# Mutating a minibinder against an Arc family DNA-binding protein

The target was an Arc family DNA-binding protein from Acinetobacter.

Target sequence: MSDEVQFNLRIPAELKLRIAEVAKTNSRSINAEAQLRLEQSFENTKSYSEEEFEKAVNTFLEGFFTASVQACQMSIDQLHAQHGDNLIGDQKLYLEATKLMQSQYKRYLDKLPMFKKKPT

Starting binder: SIAKRVAKVLERMVRLLARQNGLSEEEVKSAKKSGKKFVKMVTKLEKKAKKEGKEETVRFMERVLHVLERIADMLEEMLAQFRRLIRRRRRRR

Co-folded model of the target and the binder:
């Protein structure tokens, strides 16, 4: 490719150091990093990739199911604190239903991350 | 649109979470704030993908949305069964 041109800028030294650091982290030249960022700056909004979408979805679901499991556990703990371990009647029905809900939330949590490989 | 459907699914899921007892007002508020950020991201991505003709990206987003809708449906049915168990006991009196 021979359509590239030289484009000289004067920028704060701190900004050059930041670009150099990010370029090193991303295993590419300062020029390649700067070019990528300039290209991105002409977008109307910050662009999102399929990877960023997947990450956001999985982060949300992980938080949601974790909070749901914790809420179920709080209800279980409160029930036992109030009535002990020998529950009967309506309280036992509530306990068992809450445990079933919690197990379903745990099952969904175990399926994460969806749509991408698990790193373990 | 995908963005509107995502917003509806997240609202459903937040409501289900709030009905669980044990979430503070701050936790509910935080979940709603995170949901708004996610909807904004989906809106921008959907608009860009359609403008650029990236049909694979749109189809992927639709598949993810379908899974989210099924999860919300299953959770809603689970809560309905829980409420029926509680209501049936009270009616026997």
């Amino acid at each position: 490719m021979s359509d590239e041109v030289q484009f000289n800028l004067r920028i704060p030294a701190e900004l050059k150091l930041r670009i150099a650091e990010v370029a090193k982290t991303n295993s590419r030249s300062i020029n390649a990093e700067a070019q990528l960022r300039l290209e991105q700056s002409f977008e109307n909004t910050k662009s999102y990739s399929e990877e960023e979408f997947e990450k956001a979805v999985n982060t949300f679901l992980e938080g949601f199911f974790t909070a749901s499991v914790q809420a179920c556990q709080m209800s279980i703990d409160q029930l036992h604190a109030q009535h002990g371990d020998n529950l009967i009647g309506d309280q036992k029905l509530y306990l068992e239903a809450t445990k079933l809900m919690q197990s379903q939330y745990k099952r969904y949590l175990d399926k994460l991350p969806m749509f991408k490989k698990k790193p373990t | 649109s995908i963005a509107k459907r995502v917003a509806k699914v997240l609202e459903r899921m937040v409501r289900l979470l709030a009905r669980q007892n044990g979430l503070s007002e701050e936790e509910v508020k935080s979940a709603k704030k995170s949901g708004k950020k996610f909807v904004k991201m989906v809106t921008k991505l959907e608009k860009k993908a359609k403008k650029e003709g990236k049909e694979e990206t749109v189809r992927f987003m639709e598949r993810v949305l379908h899974v989210l809708e099924r999860i919300a449906d299953m959770l809603e049915e689970m809560l309905a069964q829980f409420r029926r168990l509680i209501r049936r006991r009270r009616r026997r009196r």

All structures and binding changes here were predicted by a computational model, not measured.

## Helix 3 and its neighbors

The first candidate carried K44G/M74E/R89Y. Binder K44 had no steady contact, M74 lay against target Y108, and R89 against target L93. The result was a large predicted gain, and this became the parent. E74 hydrogen-bonded to target Y108, while Y89 packed against target L79 and Y94 and hydrogen-bonded to Q82. Either may have helped, but their shares could not be separated.

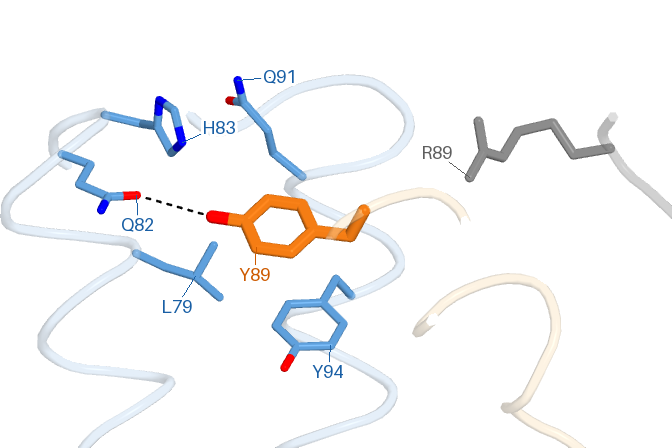
R89Y near target L79, Q82, H83, Q91 and Y94, with the old binder overlaid on the new pose (old side chain gray, new orange, target blue). These views use one predicted model apiece and draw its polar contacts as dashes; only those that persist from model to model count as bonds in the text.

Next came L10Y/F60L/L75F. Binder L10 touched target F60, the binder's own F60 spanned target E50, F53, E54 and F115, and L75 met target F64, Y105 and Y108. This was a far poorer predicted binder and was dropped. Y10 kept its partner, but L60 lost both phenylalanines and F75 lost Y108, suggesting weakened aromatic packing.

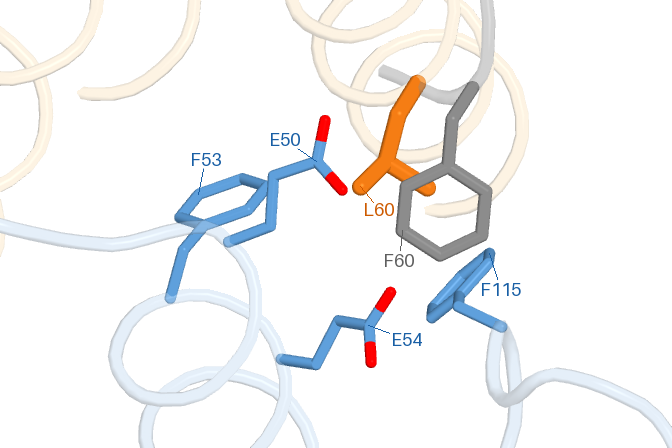
Binder F60L beside target E50, F53, E54 and F115.

L45F/I71L/L85K changed residues resting on target Y48, S49 and F53 (L45), F65, Y108 and M114 (I71), and L93 and Y94 (L85). It was predicted to be neutral, so the parent stayed. F45 kept only target F53, L71 lost M114, and K85 shifted to A97, all at surprisingly little net cost.

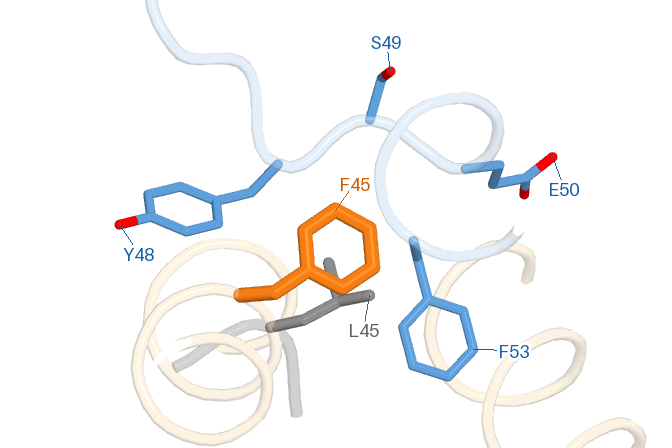
L45F beside target Y48, S49, E50 and F53.

In S34Q/K48Q/L85I, binder S34 had no steady partner, K48 hydrogen-bonded to target S47, and L85 again started on target L93 and Y94. The set was predicted to be beneficial and became the parent. Q34 stayed mostly free and Q48 kept the bond. I85 added target A97 and binder F82 reached target L100, so snugger hydrophobic packing was a plausible cause.

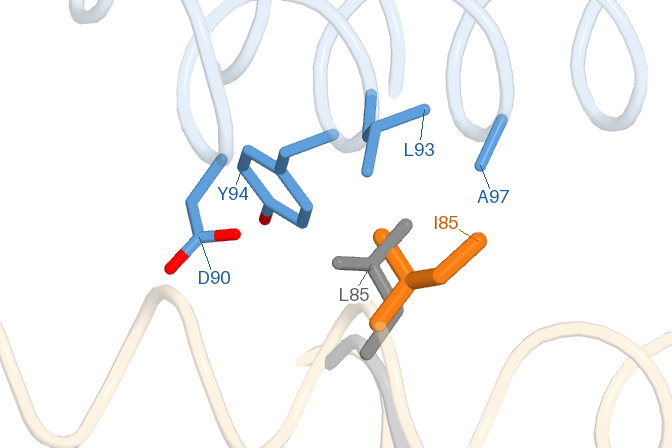
L85I beside target D90, L93, Y94 and A97.

R63Y/M78A/Y89F followed. Binder R63 grazed target F115, and M78 covered target M101, Q104 and Y105. Y89 by now packed on target L79, Q91 and Y94 and hydrogen-bonded to Q82 and H83. The combination was predicted to be deleterious and was discarded. Y63 settled on target F115, but A78 retained only M101 and F89 only Q91. Losing methionine's reach or tyrosine's hydroxyl could have been responsible.

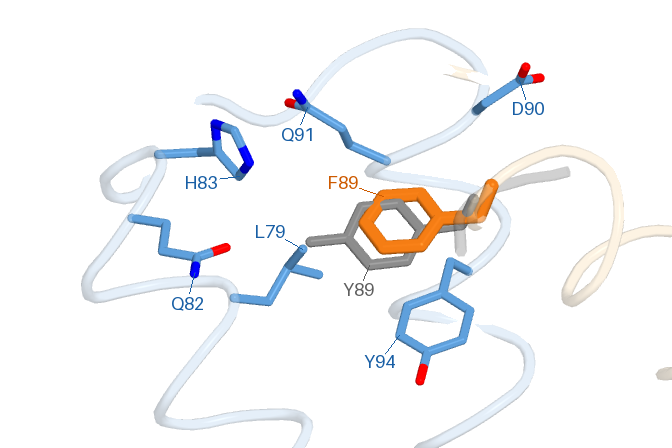
Y89F beside target L79, Q82, H83, D90, Q91 and Y94.

## Helix 2 and the target's F53–F64 face

A31V/F38L altered binder A31, which had no steady contact, and F38, which sat on target F53, A56 and V57. It was expected to be a stronger binder and became the parent. V31 reached target F60 and F64, L38 kept all three partners, and binder V14 gained target F60. Valine may have filled a gap beside the rings, though neither mutation was tested alone.

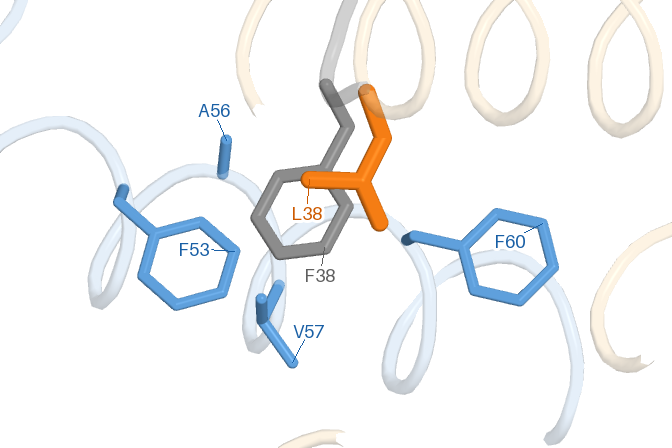
F38L beside target F53, A56, V57 and F60.

For L16V/G35A/M41I, binder L16 had no steady contact, G35 brushed target F60, and M41 lay across target Y48, E52, F53 and A56. Predicted binding was essentially unchanged, and the parent stood. V16 grazed target Y105 and A35 packed on F60, while I41 lost E52 and A56. Small gains and losses may have cancelled.

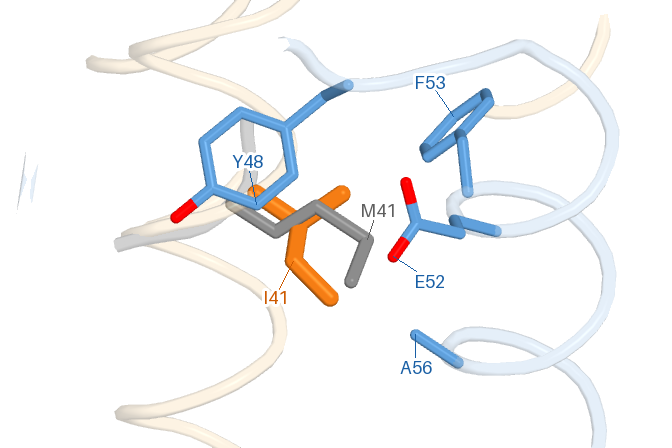
M41I beside target Y48, E52, F53 and A56.

M41I/V67Q repeated that methionine replacement and changed V67, which touched target F115. The pair was predicted to be tolerated but was not adopted. I41 again held only target Y48 and F53, perhaps the contacts that mattered most, and Q67 still met F115 despite its polar tip.

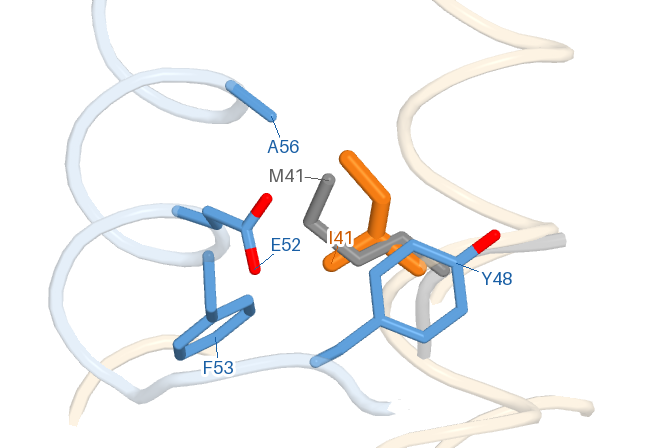
M41I, from M41I/V67Q, with target Y48, E52, F53 and A56.

## Around target Y105 and F115

Before I71L/M78E, binder I71 contacted target Y108 and M114, and M78 contacted target M101, Q104 and Y105. The outcome was a predicted loss, leaving the parent in place. L71 traded target M114 for F65, and E78 kept only Q104. Since I71L had appeared in a neutral candidate, a charge replacing hydrophobic packing at 78 was a possible, unproven cause.

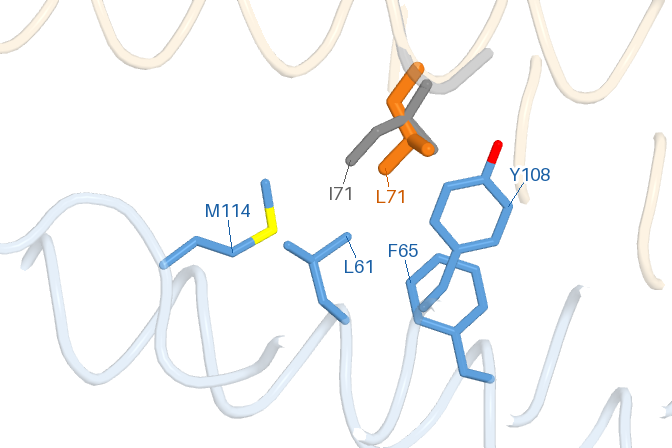
I71L beside target L61, F65, Y108 and M114.

Q20L/N21P/F60Y involved the binder's loop and helix 3. Q20 touched target A71 and hydrogen-bonded to Y105, N21 skimmed target A71 and S75, and F60 packed on target E50, F53 and F115. It was predicted to be neutral and was not kept. L20 packed on target S68, A71 and Y105, and P21's backbone hydrogen-bonded to S75. Y60 bonded to target E54 and the F115 backbone. Such exposed bonds may merely have replaced bonds to water.

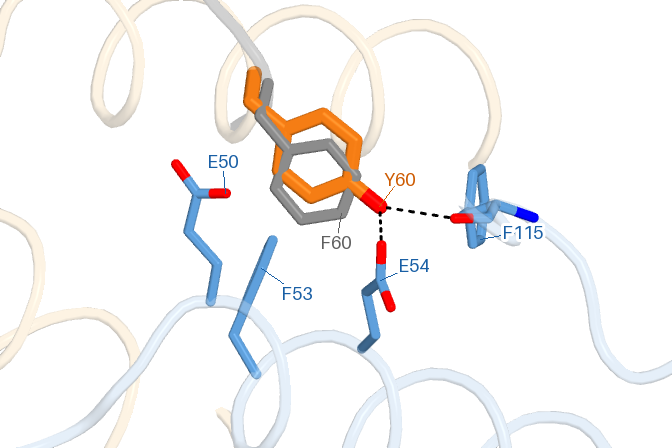
Binder F60Y beside target E50, F53, E54 and F115.

With E52D/L75F, binder E52 started in faint contact with target Q40, and L75 among target F64, Y105 and Y108. This was expected to be a weaker binder and was rejected. D52 had no steady partner, and F75 again lost target Y108. Both candidates containing L75F had now fallen back, suggesting that the rigid ring fitted less well than leucine.

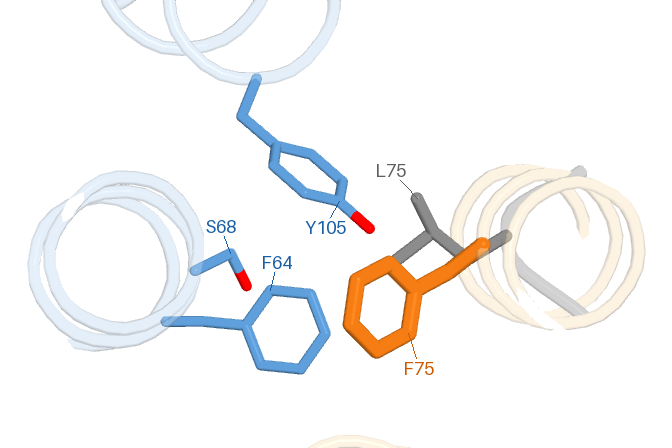
L75F near target F64, S68 and Y105, with the old binder overlaid on the new pose.

## The patches at target F53 and M101

L38G/M41I/V64I acted around target F53, which all three residues touched. L38 also met target A56 and V57, M41 met target Y48, E52 and A56, and V64 met target V57 and F115. The trio was predicted to be tolerated, and the parent remained. I64 kept its partners, I41 lost target A56, and G38 scarcely reached the surface. The contacts did not explain why removing leucine cost so little.

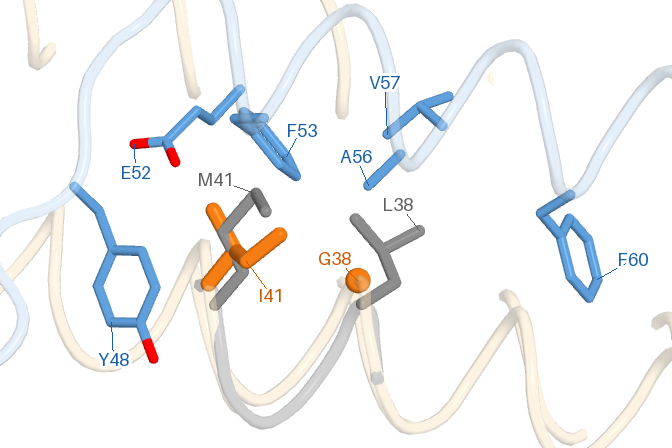
M41I and L38G beside target Y48, E52, F53, A56, V57 and F60.

M78E/F82Y replaced the methionine on target M101, Q104 and Y105 and the phenylalanine on target A97, L100 and M101. It brought neither predicted gain nor loss and was not carried forward. This time E78 retained target M101 and hydrogen-bonded to Q104. Y82 packed on target Y94, A97, T98 and M101 and hydrogen-bonded to T98. Glutamate at 78 could thus be accommodated, possibly because the new bonds compensated.

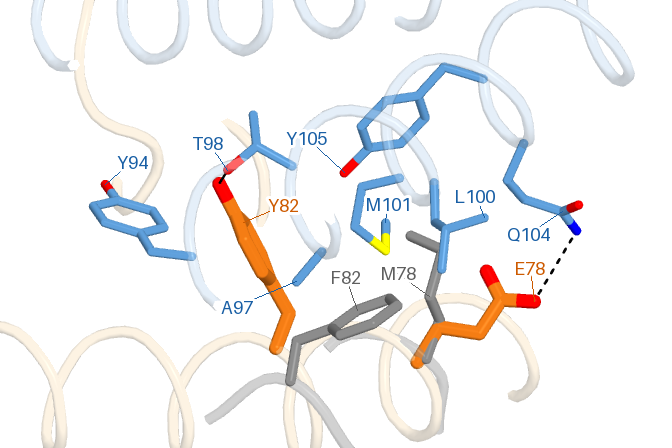
F82Y and M78E beside target Y94, A97, T98, L100, M101, Q104 and Y105.

## Along the target's F53–Q70 helix

In L10I/E27L/E56D, binder L10 rested on target F60, E27 hydrogen-bonded to target Q70, and E56 grazed target E50. The mutations were predicted to be neutral together and were left out. I10 and D56 behaved like their predecessors, while L27 exchanged the bond for packing on target A67, apparently an even trade.

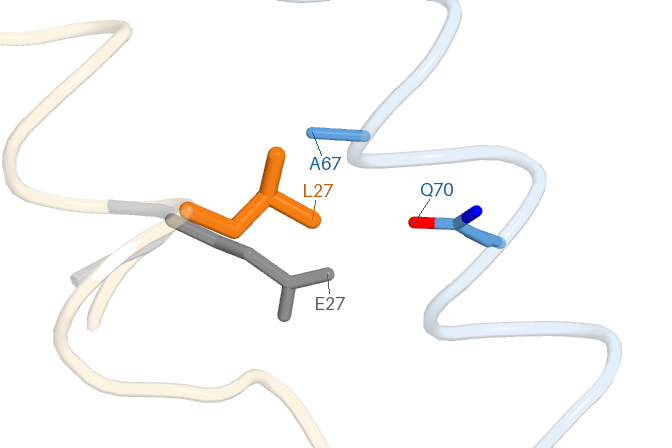
E27L beside target A67 and Q70.

V31I/L38Y enlarged V31, on target F60 and F64, and L38, on target F53, A56 and V57. It was predicted to be damaging, so the parent was retained. Both residues kept their partners and I31 added target G63, but binder V14 lost target F60 and Q20 lost target A71. The added bulk may have nudged the binder out of position.

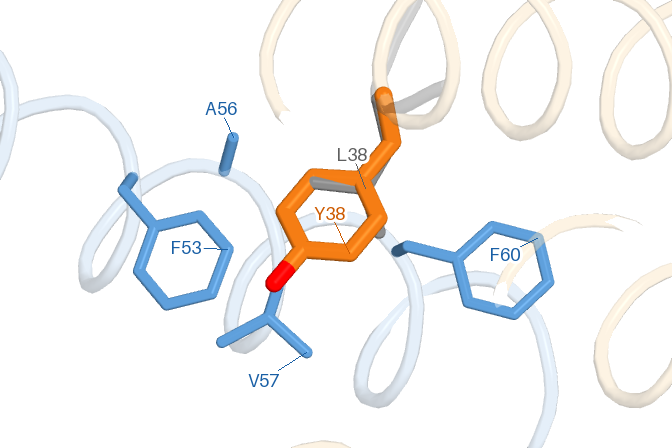
L38Y beside target F53, A56, V57 and F60.

V31L/I86V revisited the valine on target F60 and F64 and shortened I86, on target Y94. Predicted binding stayed about level, and the parent did not change. V86 kept target Y94, while L31 held only F64. Binder L38 picked up target F60, perhaps compensating, so a larger residue at 31 was not necessarily harmful.

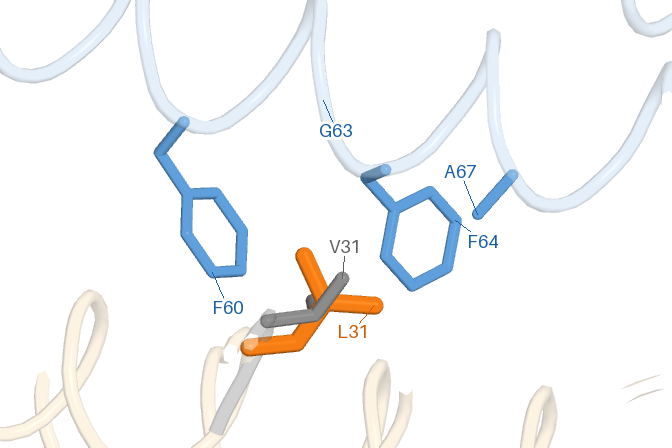
V31L beside target F60, G63, F64 and A67.

For Q34L/M41V/F60V, binder Q34 lightly touched target T59, F60 and G63. M41 covered target Y48, E52, F53 and A56, and binder F60 met target E50, F53 and F115. The set was predicted to be tolerated but was not taken up. L34 packed on target T59 and F60, V41 lost only E52, and V60 barely reached the target. Unless L34 compensated, the ring at 60 was dispensable, which cast doubt on F60L as the cause of the earlier large predicted loss.

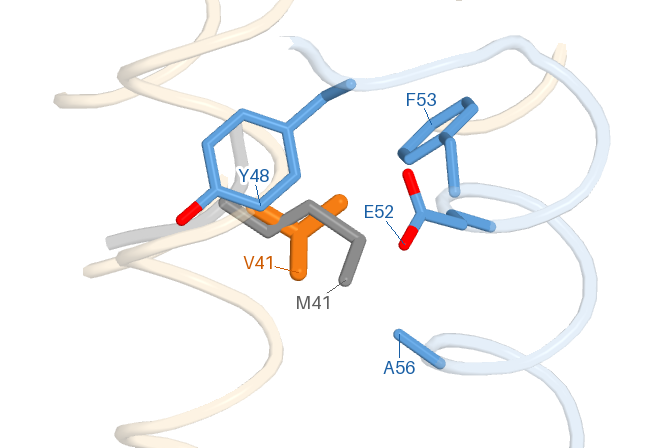
M41V beside target Y48, E52, F53 and A56.

## What the predictions favor

The best design was the A31V/F38L candidate, which also carried K44G/M74E/R89Y and S34Q/K48Q/L85I. It was a far better predicted binder than the start, with a confidently modelled interface.

Final binder: SIAKRVAKVLERMVRLLARQNGLSEEEVKSVKKQGKKLVKMVTGLEKQAKKEGKEETVRFMERVLHVLERIADELEEMLAQFRRIIRRYRRRR

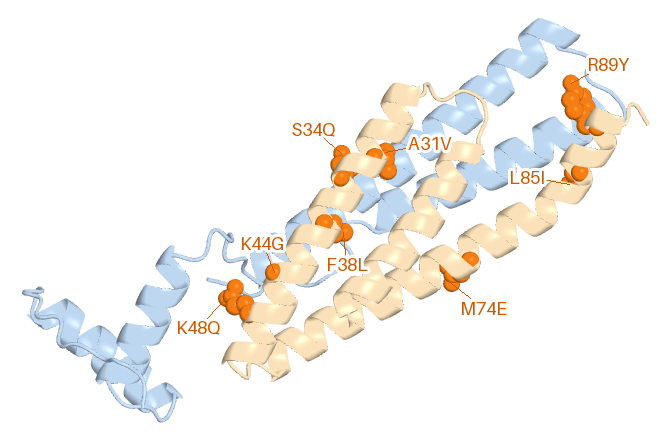
The final complex, with the target pale blue, the binder pale orange and side chains differing from the start as orange spheres.

The predictions favor broad hydrophobic coverage of this target's aromatic residues. Binder L38, M41, V42, L45, F60, M61 and V64 surrounded target F53, while L10, M13, V14, L17 and V31 covered target F60 and F64. Along helix 3, I71, L75, M78, F82, I85 and I86 followed the target surface from M114 and Y108 to L93.

Medium aliphatic side chains are favored at binder positions 31, 38, 75 and 85, and methionine is the safest choice at 78. Polar groups suit sites with a partner: E74 with target Y108, Q48 with S47, and Y89, which combined ring packing with a hydrogen bond to H83. Positions 41, 60 and 67 appeared more forgiving.

The clearest mutation to avoid is L75F. V31I/L38Y, I71L/M78E, and M78A together with Y89F also deserve caution. Because mutations always came in groups, these preferences remain inferences.